Engineer: The target is basic blue protein from Pentapetalae.

Target sequence: MGQERGSAMIWLTLLLCFQSSFAATFMVGDASGWGFGVSNWPNGKSFKAGDVLEFKYNRPNHDVAVVDKEGYESCYVADDAQVFETGDDLITLQQGHNYFVCGFPAHCNNGMKIAVTAT

Starting minibinder sequence: QQQEYEQFAAQQQAAFLANLDQYTPQEQKAYIENLEARFKYLFKRKLKRERRRAEAAGGAGGKKKQQ

Analyst: Every structure and binding outcome here is a computer prediction, based on a model's assessment of the interface, and none is measured.

Engineer: The first round changes binder Tyr5 to Phe in helix 1 and Tyr41 to Phe in helix 2. What happens?

Analyst: The pair is predicted to impair binding severely. Originally, Tyr5 rests against target Arg59 and Pro60, while Tyr41 hydrogen-bonds to target Asp63 and lies against Gly103, Phe104 and Pro105. With both hydroxyls gone, the model cannot place the binder reliably. Losing the bond to Asp63 is a plausible cause, but neither substitution is tested alone. The starting design remains the template, the best design so far.

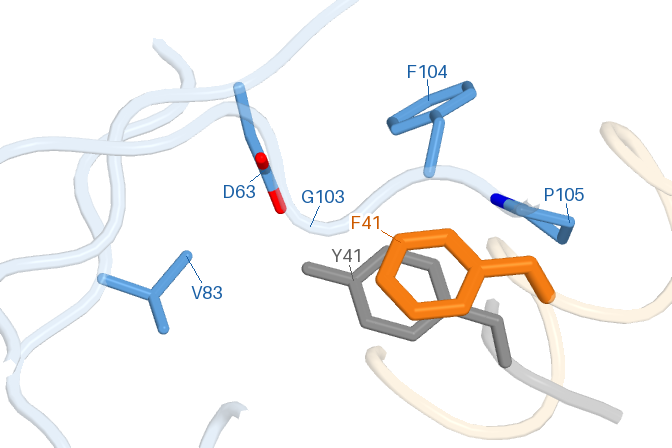
Binder Tyr41 to Phe is shown with the old side chain gray, the new one orange, and target Asp63, Val83, Gly103, Phe104 and Pro105 blue. Dashes in these pictures mark polar contacts in a single prediction; some don't hold up in repeat predictions, and the text doesn't count them.

Engineer: What about binder Arg38 to Thr, in helix 2?

Analyst: The modelled interface improves, and this becomes the template. Arginine touches target Phe104 and hydrogen-bonds to the backbone of target Pro60. Threonine keeps only the Phe104 contact. A compact side chain may fit more easily beside that ring, though the contacts alone don't explain the gain.

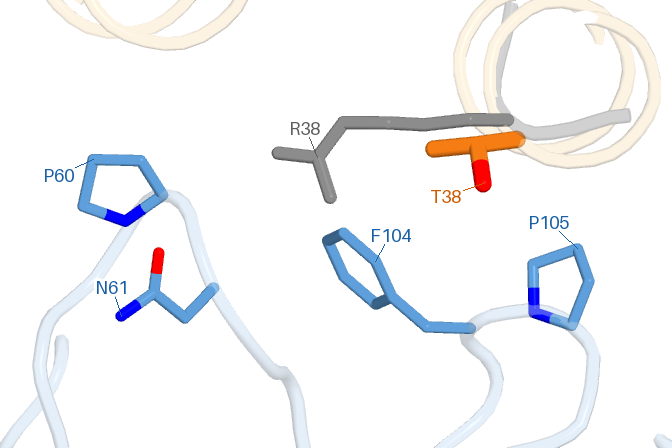
Binder Arg38 to Thr is shown with target Pro60, Asn61, Phe104 and Pro105.

Engineer: And Lys48 to Arg, farther along that binder helix?

Analyst: Predicted binding is essentially unchanged. Lysine hydrogen-bonds to the target backbone at Asp79 and Ala81. Arginine does too, adding a bond to the backbone of Ala78 and contact with Val83, but binder Tyr41 loses touch with target Pro105. These changes may cancel. The template keeps Lys48.

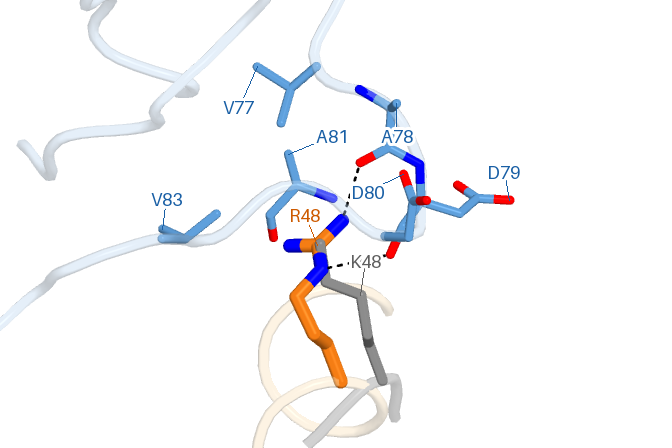
Binder Lys48 to Arg is shown with target Ala78, Asp79, Ala81 and Val83.

Engineer: How do Thr38 to Met and Tyr41 to Ile fare together in binder helix 2?

Analyst: They are strongly disfavored by the calculation. In the template, both positions touch target Phe104, and Tyr41 also bonds to target Asp63. The variant finds no dependable binding position. Isoleucine lacks tyrosine's ring and hydroxyl, and methionine needs more room than threonine, so either could be responsible. Neither is kept.

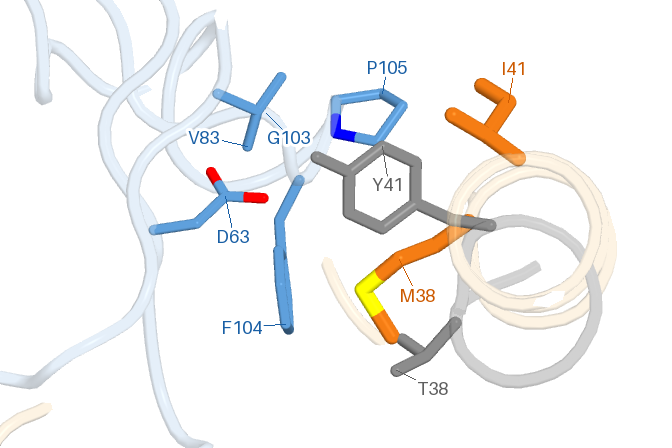
Binder Tyr41 to Ile and Thr38 to Met are shown with target Asp63, Gly103, Phe104 and Pro105.

Engineer: What does Phe8 to Leu do in binder helix 1?

Analyst: Predicted affinity falls, so Phe8 stays. Its ring lies against target Pro60 and Asn61, and with leucine the binder's placement becomes uncertain. In this template, a broad aromatic face may cover that patch better than a smaller, branched side chain.

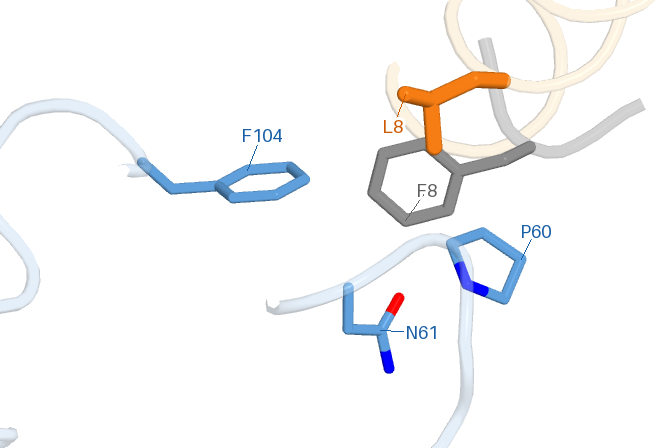
Binder Phe8 to Leu is overlaid on the earlier design's pose, with target Pro60, Asn61 and Phe104.

Engineer: This round changes binder Arg45 to Asp, in helix 2. What is the result?

Analyst: The modelled interface deteriorates sharply. Arg45 forms salt bridges with target Asp63 and Glu85, whereas the aspartate variant has no trustworthy docked arrangement. A negative charge facing those carboxylates probably replaces attraction with repulsion. Arg45 stays.

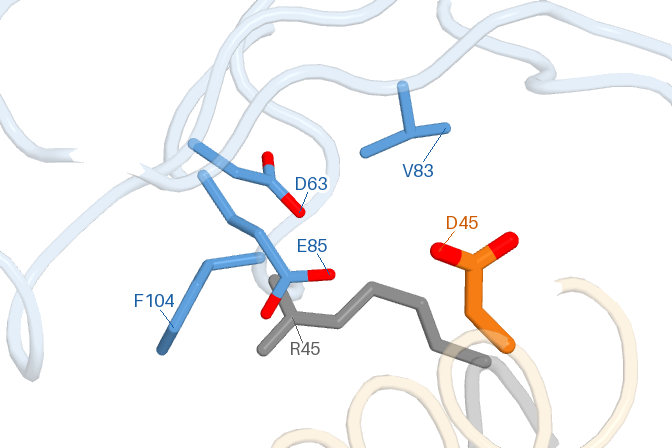
Binder Arg45 to Asp is overlaid on the earlier design's pose, with target Asp63, Val83, Glu85 and Phe104.

Engineer: What about Lys40 to Glu with Arg52 to Lys, both in binder helix 2?

Analyst: This variant is much more likely to bind, by the model, and becomes the template. Local contacts don't explain it: position 40 has no persistent target contact before or after, and position 52 merely loses a glancing contact with target Asp80.

Elsewhere, binder Gln22 gains a backbone hydrogen bond with target Asn58, binder Tyr23 meets target Asn61, and binder Gln26 meets target Phe36. Meanwhile, binder Glu4 loses its salt bridge to target Arg59, and binder Tyr5 and Phe8 leave target Pro60. The substitutions may indirectly alter how the helices sit, but their effects can't be separated.

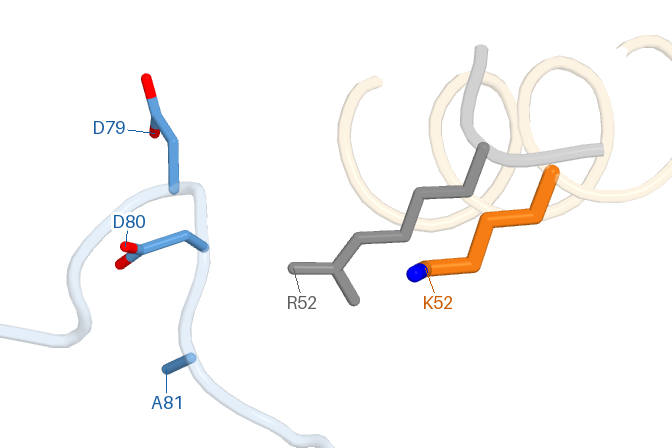
Binder Arg52 to Lys is shown with target Asp79, Asp80 and Ala81.

Engineer: How does binder Glu27 to Asp, early in helix 2, compare?

Analyst: It is predicted to impair binding. Glu27 lies against target Phe36 and hydrogen-bonds to Asn61 and His62, while aspartate only grazes them. The charge is the same but the side chain is one carbon shorter, which suggests that reach matters. The template keeps Glu27.

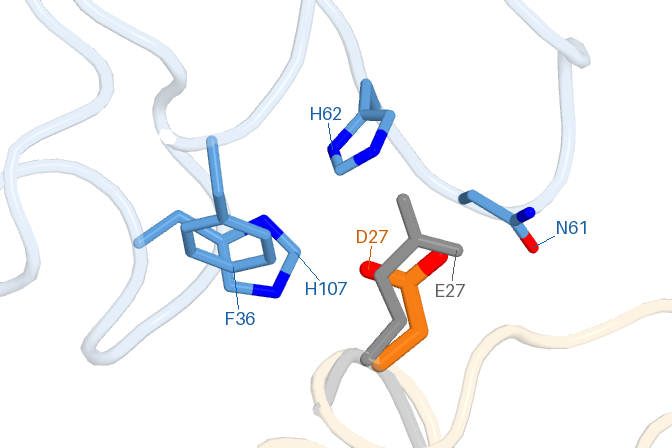
Binder Glu27 to Asp is shown with target Phe36, Asn61, His62 and His107.

Engineer: And Gln26 to Leu with Glu27 to Asn, in the same stretch of the binder?

Analyst: The calculation disfavors the pair, and neither is carried forward. Leucine touches target Phe36 as glutamine does. Asparagine still meets target Phe36 and Asn61, but loses the His62 contact and glutamate's hydrogen bonds. That again fits a need for length at position 27, though the lost charge or Leu26 could contribute.

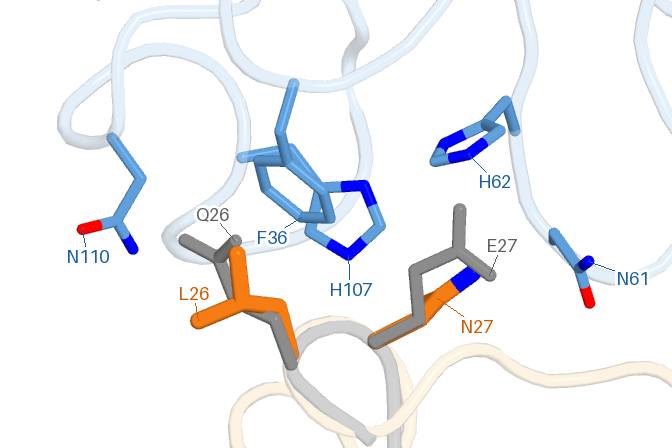
Binder Glu27 to Asn and Gln26 to Leu are shown with target Phe36, Asn61, His62, His107 and Asn110.

Engineer: What follows from Leu42 to Val in binder helix 2?

Analyst: Binding becomes less likely, by the model, so Leu42 stays. Both side chains touch target Phe104. However, binder Glu27 loses its hold on target Asn61, and binder Arg45 its salt bridge to target Asp63. New contacts, from binder Ala30 to target Phe36 and from Arg45 to target Val83, apparently don't compensate. Valine is shorter and less suited to helices, which might disturb the alignment of those polar groups.

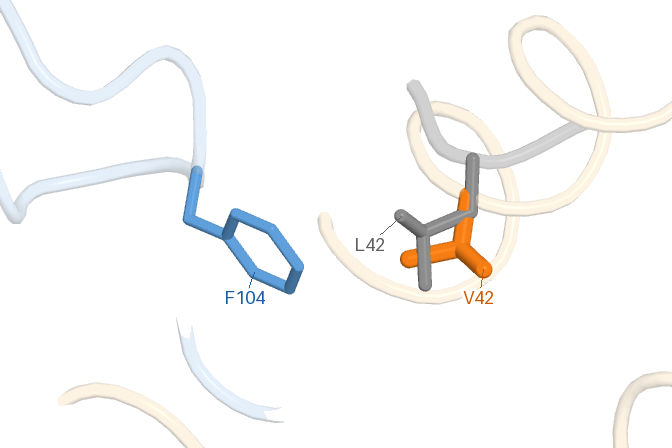
Binder Leu42 to Val is shown with target Phe104.

Engineer: What about binder Arg45 to Tyr, in helix 2?

Analyst: Predicted affinity falls steeply. Tyrosine contacts target Val83 and Glu85 and hydrogen-bonds to the Val83 backbone, but arginine's salt bridges to Asp63 and Glu85 are gone. Together with the aspartate result, this suggests the acidic patch wants a positive partner. The template is unchanged.

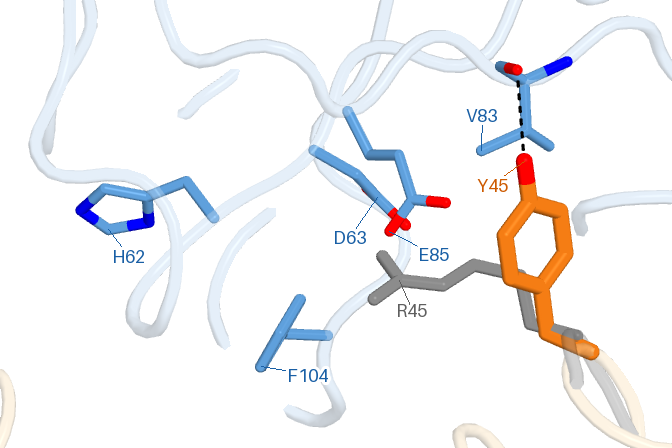
Binder Arg45 to Tyr is shown with target Asp63, Val83 and Glu85.

Engineer: How does Ala37 to Met, in binder helix 2, turn out?

Analyst: It is heavily disfavored by the calculation, and Ala37 stays. Either residue touches target Pro105, but with methionine the binder shifts. Binder Gln22, Tyr23 and Gln26 lose their respective contacts with target Asn58, Asn61 and Phe36, while binder Phe8 returns to target Pro60. Alanine's small size probably lets the helix sit close to Pro105.

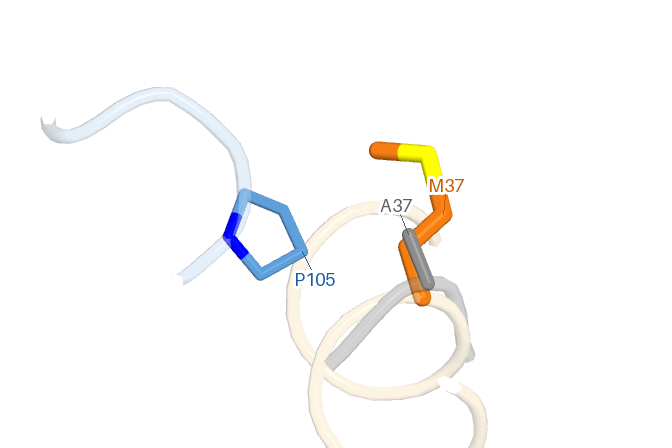
Binder Ala37 to Met is shown with target Pro105.

Engineer: This round takes Tyr23 to Ser, in the loop between the binder's helices. What happens?

Analyst: The modelled interface deteriorates greatly. Tyrosine rests on target Asn61, whereas serine makes no lasting contact. The binder moves, regaining the early contacts of its Glu4, Tyr5 and Phe8, while its Gln22 leaves target Asn58 and its Gln26 and Glu27 leave target Phe36. The ring may hold this end of the binder in place, and the template retains it.

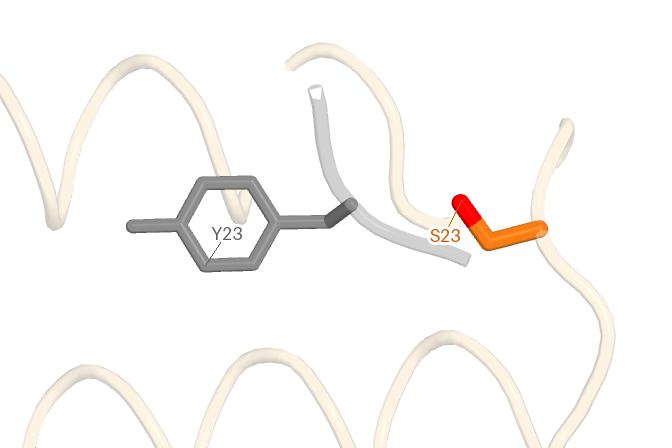
Binder Tyr23 to Ser is shown with the old binder laid onto the new pose and no target residue near enough to draw.

Engineer: And Thr38 to Ile, in binder helix 2?

Analyst: Predicted affinity drops, so Thr38 stays. Both residues touch target Phe104 and Pro105, but binder Asn34 loses contact with Pro105, and binder Gln22 loses its backbone hydrogen bond with target Asn58. Isoleucine's extra bulk or missing hydroxyl may change how the helix settles.

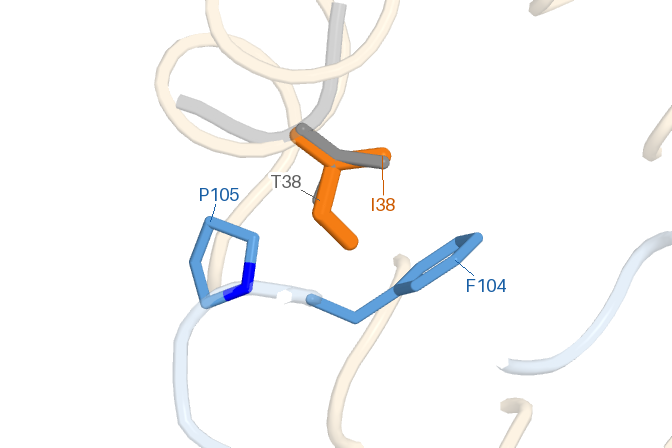
Binder Thr38 to Ile is shown with target Phe104 and Pro105.

Engineer: What does Ala30 to Leu do in that binder helix?

Analyst: It is predicted to improve binding and joins the template. Alanine only brushes target Phe36, Ala106 and His107. Leucine sits against them and also reaches target Asn110. Its larger nonpolar side chain probably fills space that alanine leaves open.

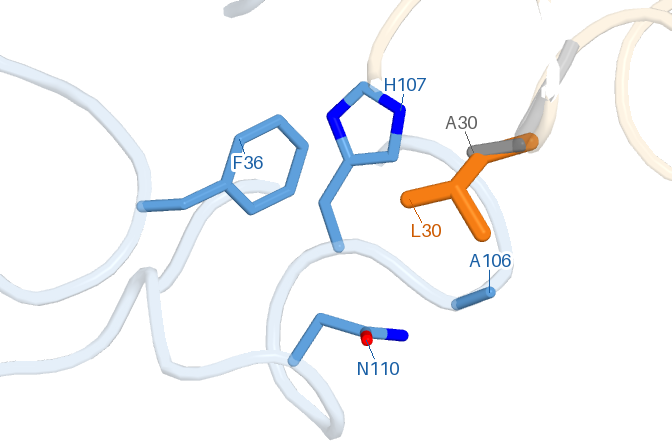
Binder Ala30 to Leu is shown with target Phe36, Ala106, His107 and Asn110.

Engineer: What about Tyr23 to Thr, in the binder's loop?

Analyst: By the model, this variant is far less likely to bind, so Tyr23 stays. Like serine, threonine fails to keep tyrosine's contact with target Asn61. Binder Gln22 loses its backbone hydrogen bond there, and binder Gln26 and Glu27 leave target Phe36. Binder Glu4 and Phe8 engage the target again. Small polar residues seem unable to replace the ring.

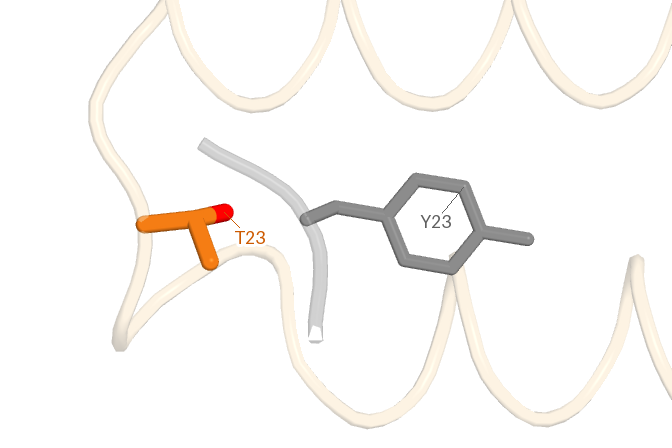
Binder Tyr23 to Thr is shown with the old binder laid onto the new pose and no target residue near enough to draw.

Engineer: Which design comes out best overall?

Analyst: The one carrying Ala30 to Leu, Arg38 to Thr, Lys40 to Glu and Arg52 to Lys. The calculation favors it strongly over the start, and its interface is predicted with confidence.

Final sequence: QQQEYEQFAAQQQAAFLANLDQYTPQEQKLYIENLEATFEYLFKRKLKRERKRAEAAGGAGGKKKQQ

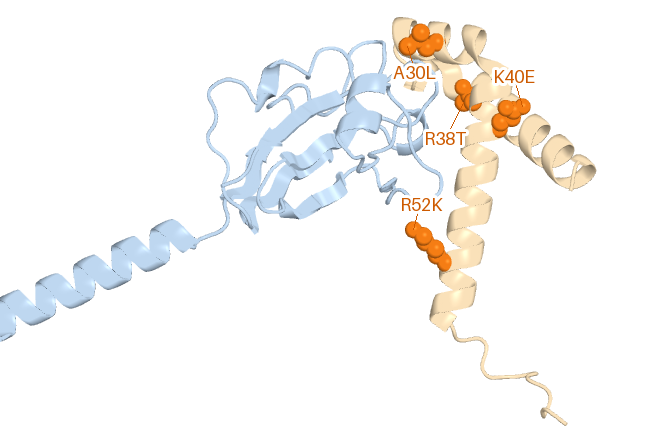
The whole final complex is shown with the target pale blue, the binder pale orange, and side chains that differ from the start as orange spheres.

Engineer: What does this target want from a binder?

Analyst: The predictions favor an interface carried mainly by binder helix 2 and the loop before it. Around target Phe104 and Pro105, they prefer a small Ala37, a compact Thr38 and the reach of Leu42. Binder Tyr41 adds a ring there and a hydroxyl for target Asp63, though it is only changed in paired substitutions.

Target Asp63 and Glu85 appear to need a positive partner, supplied by binder Arg45, with binder Arg49 also pairing with Glu85. At binder position 48, lysine and arginine serve about equally against the target backbone.

Near target Phe36, Asn61 and His62, the predictions favor a binder with nonpolar bulk at Leu30, a long hydrogen-bonding Glu27 and an aromatic Tyr23. Glu40 and Lys52 are favored as a pair, apparently indirectly.

The binder changes to avoid, by the model, are removing the positive charge at 45, enlarging Ala37 or Thr38, and shortening the side chains at 23, 27 or 42.